# Nanobody substitutions against a RelE/StbE family toxin

A tyrosine sits on one helix of the target, near a phenylalanine and a pair of lysines, at a site where helices meet strands. The target is a bacterial mRNA interferase toxin of the RelE/StbE family, from a type II toxin-antitoxin system, and the binder is a 122-residue nanobody.

Target sequence: MYKVVTSSRFKKDYKLCQKRRLPIEQLDQVIVRLARGENLEEKFKNHTLTGKYKGYEECHIQPDCLFVYEYRKDELFLYRTGTHSDLFN

Starting nanobody: EVQLVESGGRLVRTGGSLRLSCAASGRTFIIKAVGWFRQAPGKEREVVAAIILKQNFPWHADFVKGRFTISRDNAKNTVYLQMNSLKPEDTAVYYCAASKSVFITEDFMDYWGQGTQVTVSS

Modelled complex:
Amino acid sequence: MYKVVTSSRFKKDYKLCQKRRLPIEQLDQVIVRLARGENLEEKFKNHTLTGKYKGYEECHIQPDCLFVYEYRKDELFLYRTGTHSDLFN
Amino acid sequence: EVQLVESGGRLVRTGGSLRLSCAASGRTFIIKAVGWFRQAPGKEREVVAAIILKQNFPWHADFVKGRFTISRDNAKNTVYLQMNSLKPEDTAVYYCAASKSVFITEDFMDYWGQGTQVTVSS
């Protein structure tokens, strides 16, 4: 069971997702499952990122609703969430 | 608006037990997580334990694992902190805090109780 830690950008991202009515309930569910150390289903298309976010994991909450995170020693670190445009532009 | 009221803090001996209560009132349906924090004199406030309500998912800080247990009673809108094997270093004001998010760090807490003093004597 991991302590959930967020970047300052993640906090802003999360609030923006709430305002845009992106699927916050699904995001919350995924965060809790990852904090428990559970594996995600194939539909979330979880994969390791390269380039700018090298070393982080990406999870697709929906086709254009992404979630970027990393497991650290005893922590689940949440870096970014939002659309492809939000994260990569 | 949400109000949180802590209770149950008192003086106990080292090795003793104590249960803290956090009663929530008002628009409690907007709350997703509840946490217990503590602040000793001259120290920064720190998260002790928290629970994500919908998923009934508890978390405990390493320094209290095996000794403290967070739980809840939905019927009473109440969250508890059972504290066992108390040590002098657990002496602090304990605060209940609630978040409209699933995140349990201090910066995500939207509502705070007044605090309840726990004192552990040798």

Residues are numbered sequentially along each chain, without an antibody numbering scheme. All structures and outcomes here are predictions from a model, and none has been checked by experiment. Each candidate is made from the running best, initially the starting nanobody, and compared with it.

## Phe108→Tyr

Q: What does adding a hydroxyl to this CDR3 ring do?

A: Phe108→Tyr ranks higher and becomes the running best. Like phenylalanine, tyrosine rests against target Thr6 and Lys11, but it also hydrogen-bonds to Thr6. The gain probably comes from adding a polar contact while keeping the packing.

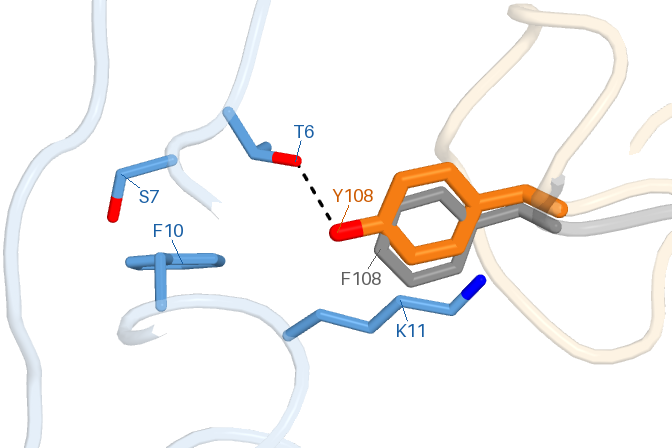
Phe108→Tyr beside target Thr6 and Lys11, with the old side chain gray, the new one orange and target residues blue. The close-ups each come from a single predicted structure, whose polar contacts are dashed; the description keeps to bonds found in a majority of the models.

## Phe103→Val

Q: How does a smaller hydrophobic side chain fare at this CDR3 position?

A: Phe103→Val is predicted to bind more weakly and is dropped. Phenylalanine nestles among target Val4, Thr6, Phe10, Tyr14, Ile31 and Leu78, whereas valine only grazes Thr6 and Leu78. Binder Val102 and Tyr108 pick up contacts, but these apparently cannot offset leaving a largely hydrophobic pocket underfilled.

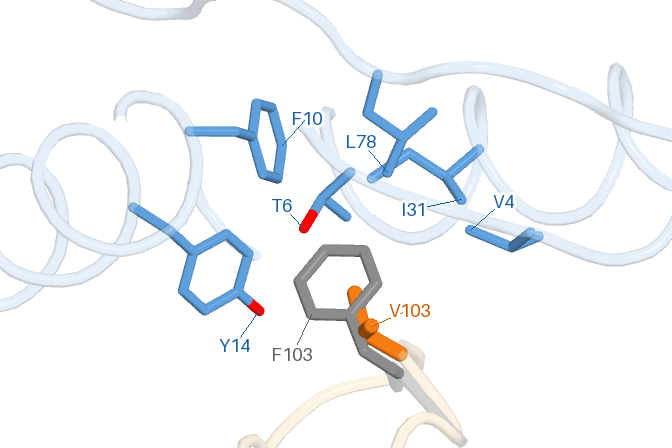
Phe103→Val among target Val4, Thr6, Phe10, Tyr14, Ile31 and Leu78.

## Gln55→Tyr/Tyr108→Gln

Q: What if CDR2 gains a ring while CDR3 gives one up?

A: Gln55→Tyr/Tyr108→Gln ranks lower, so neither substitution stays. Binder Tyr55 still touches target Val32 and adds Gln29, but loses the backbone hydrogen bond to Arg36. Binder Gln108 keeps target Lys11 while losing both packing and hydrogen bonding with Thr6. Either change could be responsible.

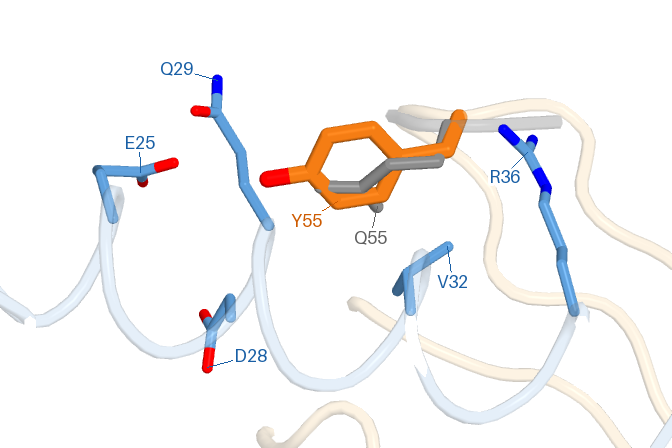
Gln55→Tyr near target Gln29, Val32 and Arg36.

## Lys54→Phe/Phe103→Arg

Q: What follows from removing a positive charge in CDR2 and adding one in CDR3?

A: Lys54→Phe/Phe103→Arg ranks far lower and is discarded. No reliable binding arrangement emerges, so the explanation rests on the old contacts. Phenylalanine cannot reproduce the salt bridge from binder Lys54 to target Glu25, and arginine would bring charge into the hydrophobic pocket. Both may contribute.

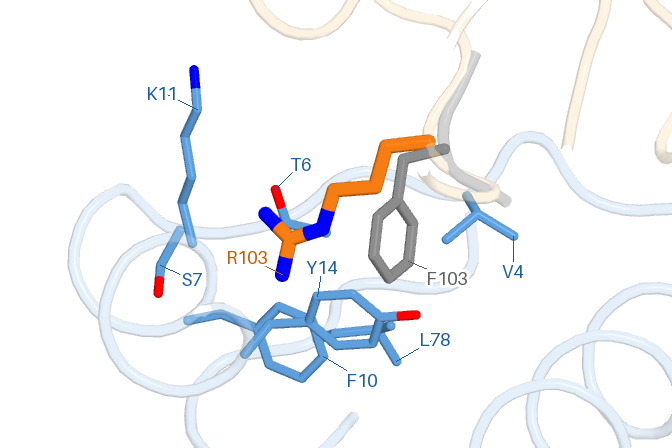
Phe103→Arg laid onto the earlier design's pose, among target Val4, Phe10, Tyr14 and Leu78.

## Tyr108→Arg

Q: How does a long, positively charged side chain compare with this CDR3 tyrosine?

A: Predicted binding weakens with Tyr108→Arg, so tyrosine remains. Arginine loses the contacts with target Thr6 and lies against Lys11, where like charges probably repel. Binder Asp107 also loses its backbone hydrogen bond to that lysine, although binder Val102 gains contact with target Ile31.

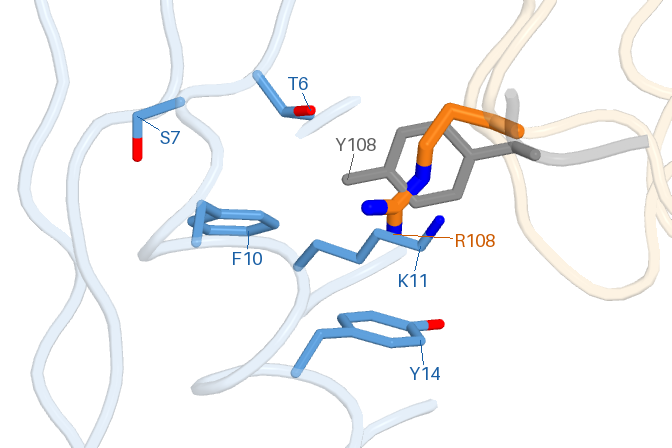
Tyr108→Arg beside target Thr6, Phe10 and Lys11.

## Phe103→Tyr/Tyr108→Ala

Q: What happens when one CDR3 ring gains a hydroxyl and another is removed?

A: Phe103→Tyr/Tyr108→Ala ranks about the same, and the running best stands. Binder Tyr103 keeps target Val4, Thr6 and Phe10 but exchanges Tyr14, Ile31 and Leu78 for Lys11. The alanine makes no lasting contact. New interactions may compensate: binder Lys32 hydrogen-bonds to target Tyr14, while binder Val102 and Ile104 meet target Ile31 and Lys3, respectively.

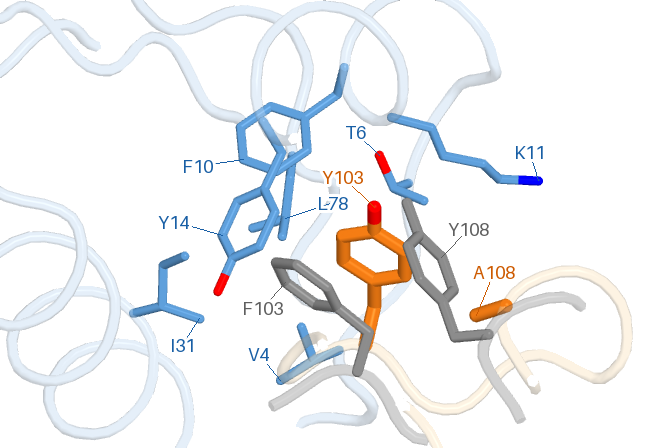
Phe103→Tyr/Tyr108→Ala with target Val4, Thr6, Phe10, Lys11 and Tyr14.

## Phe57→Glu

Q: What does an acid do in place of this CDR2 ring?

A: Phe57→Glu ranks lower and is set aside. The ring covers target Met1, Val32, Ala35 and Arg36. Glutamate keeps Met1 and Arg36, forming a salt bridge with the latter, but leaves Val32 and Ala35. Binder Gln55 also loses its backbone hydrogen bond to target Arg36. Hydrophobic coverage seems worth more here than a charge pair.

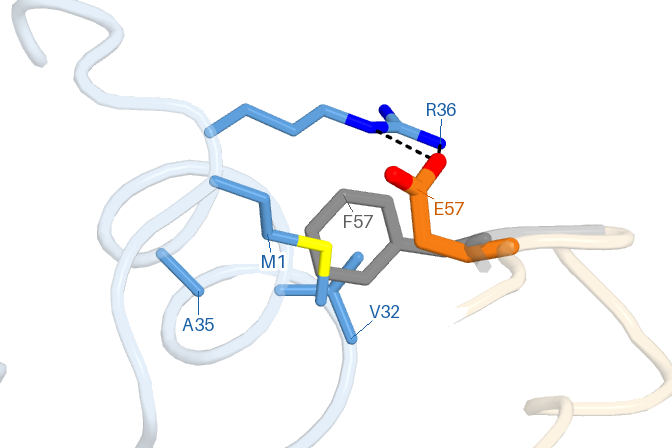
Phe57→Glu against target Met1, Val32, Ala35 and Arg36.

## Phe103→Tyr

Q: How does this CDR3 substitution fare alone, with binder Tyr108 in place?

A: Phe103→Tyr is predicted to bind far more weakly and is not kept. The model cannot place this nanobody with confidence. A hydroxyl may fit poorly in the pocket that phenylalanine fills. The same substitution is tolerated alongside Tyr108→Ala, perhaps because alanine leaves the ring room to shift.

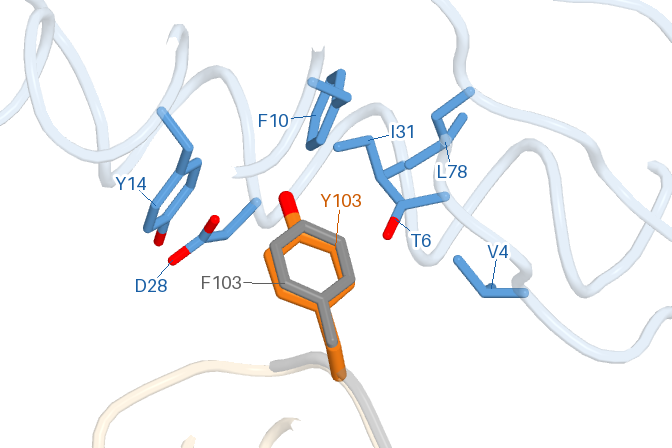
Phe103→Tyr among target Val4, Phe10, Tyr14, Ile31 and Leu78.

## Thr105→Glu/Asp107→Tyr

Q: What comes of moving a negative charge along CDR3 and putting a ring where it was?

A: Thr105→Glu/Asp107→Tyr ranks higher, and both substitutions are carried forward. Threonine only brushes target Lys3 and Val4, whereas glutamate hydrogen-bonds to the backbone and side chain of target Thr6 and forms a salt bridge with Lys11. Binder Tyr107 trades aspartate's salt bridge and backbone hydrogen bond with target Lys11 for packing on that lysine and a hydrogen bond to Lys15. Binder Val102 also reaches target Val32. The pair seems complementary, though neither substitution can be credited alone.

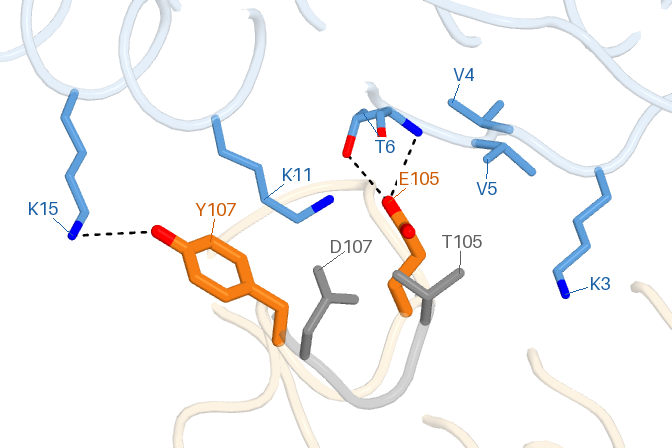
Thr105→Glu/Asp107→Tyr beside target Thr6, Lys11 and Lys15.

## Val102→Trp

Q: What is the effect of a much larger side chain at this CDR3 position?

A: Val102→Trp ranks far lower and goes no further. Valine fits against Asp28 and Val32 on a target helix, while the tryptophan candidate yields no dependable complex. The likeliest reading is that the double ring is too bulky for this space.

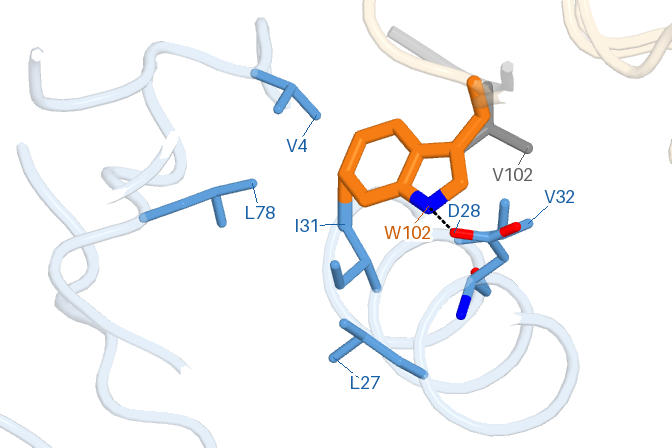
Val102→Trp near target Asp28, Ile31 and Val32.

## Gln55→Gly/Glu105→Gln

Q: What if a CDR2 side chain is removed and a CDR3 acid becomes an amide?

A: Far weaker binding is predicted for Gln55→Gly/Glu105→Gln, which is dropped. Its position on the target is uncertain. Glycine would give up glutamine's packing on target Val32 and might loosen the loop, while the neutral amide cannot keep the salt bridge to target Lys11. Their separate costs are unknown.

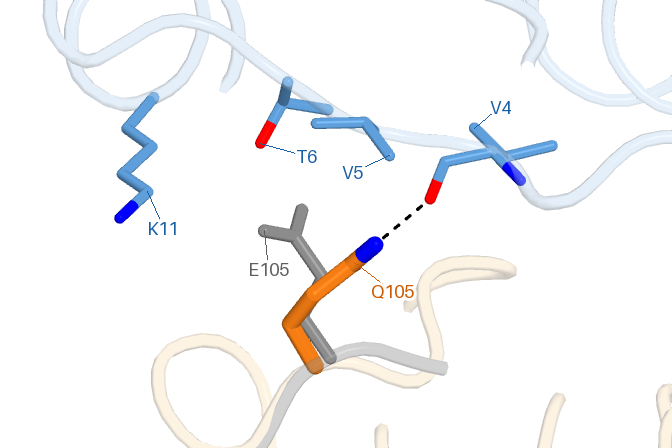
Glu105→Gln beside target Val4, Val5, Thr6 and Lys11.

## Ile52→Val

Q: Does trimming one carbon from this CDR2 side chain matter?

A: Ile52→Val leaves the ranking essentially unchanged, and isoleucine stays. Packing against target Val32 dwindles to a light touch. That contact seems to contribute little, perhaps because binder Gln55 and Phe57 cover the same residue.

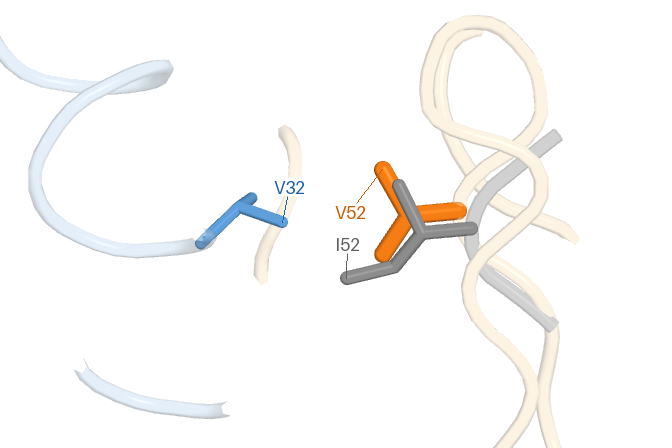
Ile52→Val next to target Val32.

## Trp59→Leu/Tyr108→Glu

Q: How does the binder respond to replacing an aromatic residue in both CDR2 and CDR3?

A: Trp59→Leu/Tyr108→Glu ranks far lower, so both rings remain. No convincing bound structure is found. Leucine may not match tryptophan's broad surface against target Lys3. Glutamate could in principle attract target Lys11, but lacks the ring that lies on that lysine and Thr6. The loss cannot be assigned to one substitution.

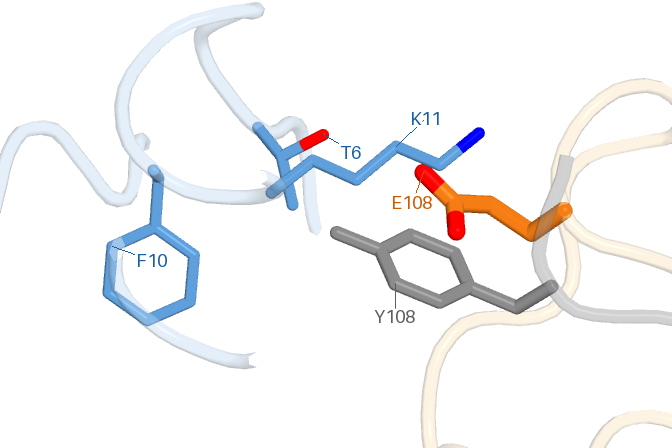
Tyr108→Glu near target Thr6, Phe10 and Lys11.

## Ser101→Asn

Q: What does a somewhat longer polar side chain do here in CDR3?

A: Ser101→Asn is predicted to bind more weakly and is left behind. Serine scarcely reaches target Tyr14, while asparagine packs against it. The contacts do not explain the decline, and show that touching more of the target is no guarantee of improvement.

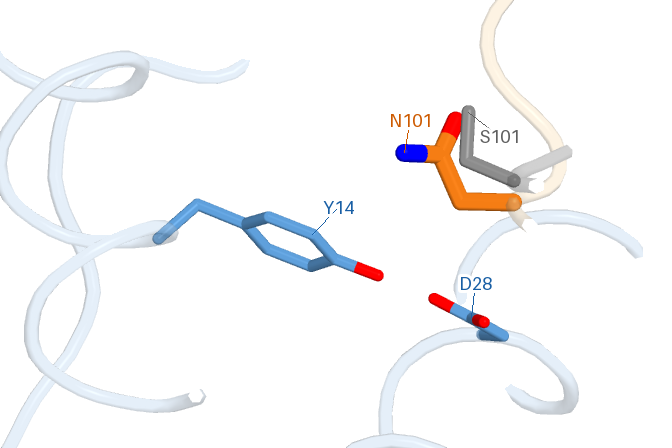
Ser101→Asn with target Tyr14 and Asp28.

## Gln55→Met

Q: How does a nonpolar side chain of similar length compare with this CDR2 glutamine?

A: Gln55→Met ranks lower, and glutamine is retained. Methionine preserves the packing on target Val32 and the backbone hydrogen bond to Arg36, and adds contact with Gln29. Binder Val102, however, loses touch with target Val32. That loss or the missing amide may matter, but the contacts give no clear cause.

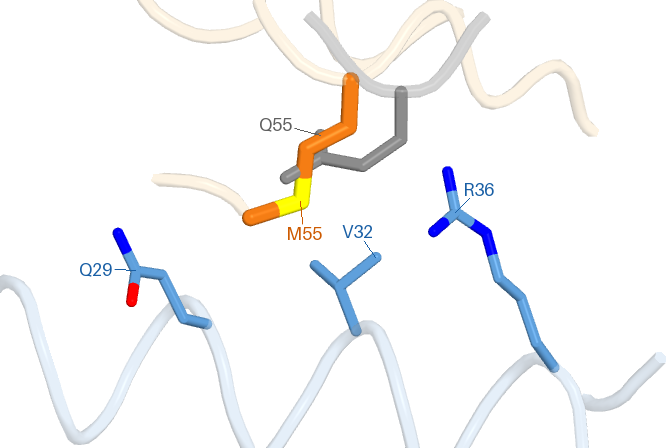
Gln55→Met beside target Gln29, Val32 and Arg36.

## Ile104→Tyr

Q: What happens when this branched CDR3 residue becomes aromatic?

A: Ile104→Tyr is predicted to bind far more tightly and becomes the running best. Isoleucine only skims target Lys3. Tyrosine lies along Lys3 and Val4 on the target strand and hydrogen-bonds to the Val4 backbone. Broader packing and a directional bond probably anchor the loop, outweighing the lost contact between binder Val102 and target Val32.

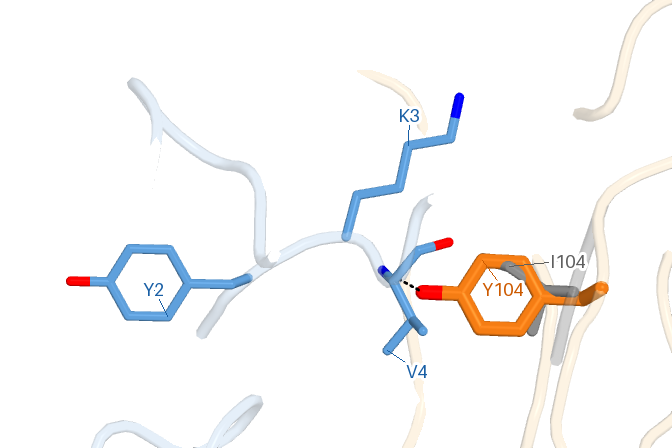
Ile104→Tyr along target Tyr2, Lys3 and Val4.

## Ser101→Thr/Val102→Ile

Q: What results from adding one carbon to each of two CDR3 neighbors?

A: Ser101→Thr/Val102→Ile ranks higher and takes over as the running best. Threonine settles against target Tyr14, which serine hardly meets, and isoleucine keeps valine's contact with target Asp28 while extending to Ile31. Modest growth plausibly fills small gaps, although the share of each substitution is unresolved.

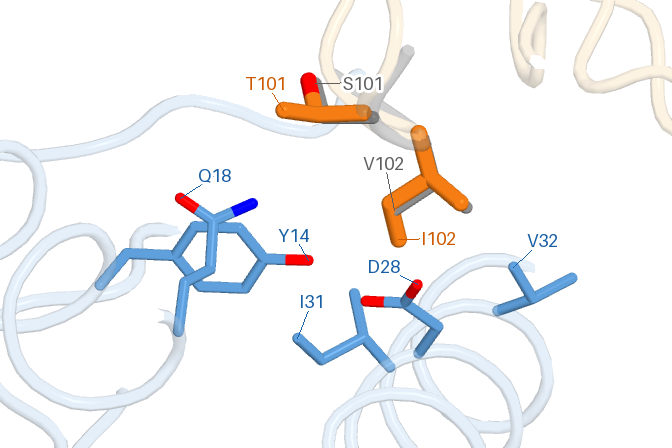
Ser101→Thr/Val102→Ile with target Tyr14, Asp28 and Ile31.

## Tyr107→Glu

Q: What does returning an acid to this CDR3 position do?

A: Tyr107→Glu ranks about level with the running best, which keeps its tyrosine. Packing on target Lys11 and the hydrogen bond to Lys15 give way to a backbone hydrogen bond to Lys11. Binder Glu105 loses its salt bridge to target Lys11 but gains packing on Val5. These exchanges appear to cancel.

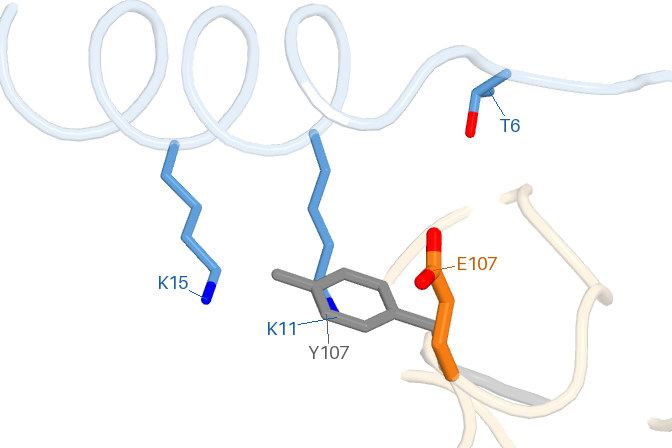
Tyr107→Glu near target Thr6, Lys11 and Lys15.

## The overall best design

The best design carries Ser101→Thr/Val102→Ile/Ile104→Tyr/Thr105→Glu/Asp107→Tyr/Phe108→Tyr, all in CDR3. It ranks far higher than the start, and its interface is predicted with confidence.

Final nanobody: EVQLVESGGRLVRTGGSLRLSCAASGRTFIIKAVGWFRQAPGKEREVVAAIILKQNFPWHADFVKGRFTISRDNAKNTVYLQMNSLKPEDTAVYYCAASKTIFYEEYYMDYWGQGTQVTVSS

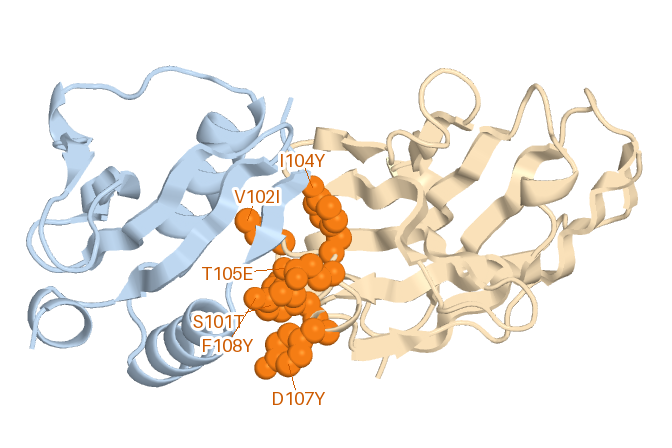
The whole final complex, with the target pale blue, the binder pale orange and side chains that differ from the start as orange spheres.

## What this target wants from a binder

The predictions favor a CDR3 built around Phe103, whose plain ring fills the hydrophobic pocket between the target's helices and strands. Beside it, they favor tyrosine at binder position 104, against target Lys3 and Val4, and at 108, against target Thr6 and Lys11. Each combines packing with a hydrogen bond.

Binder Glu105 and Tyr107 are favored as a pair facing target Thr6, Lys11 and Lys15, though position 107 also accepts glutamate. The compact, branched binder residues Thr101 and Ile102 are likewise favored together. In CDR2, Phe57 and Gln55 suit the surface around target Val32 and Arg36, while binder position 52 takes isoleucine or valine. Binder Lys32 and Lys54 pair with the target's acidic Glu25 and Asp28 patch, and binder Trp59 covers target Lys3, but no candidate isolates their contributions.

The predictions disfavor shrinking binder Phe103 to valine or giving it a hydroxyl while Tyr108 is present. They also count against tryptophan's bulk at binder position 102, asparagine at 101, methionine at 55, an acid in place of the ring at 57, and a positive charge at 108, next to target Lys11.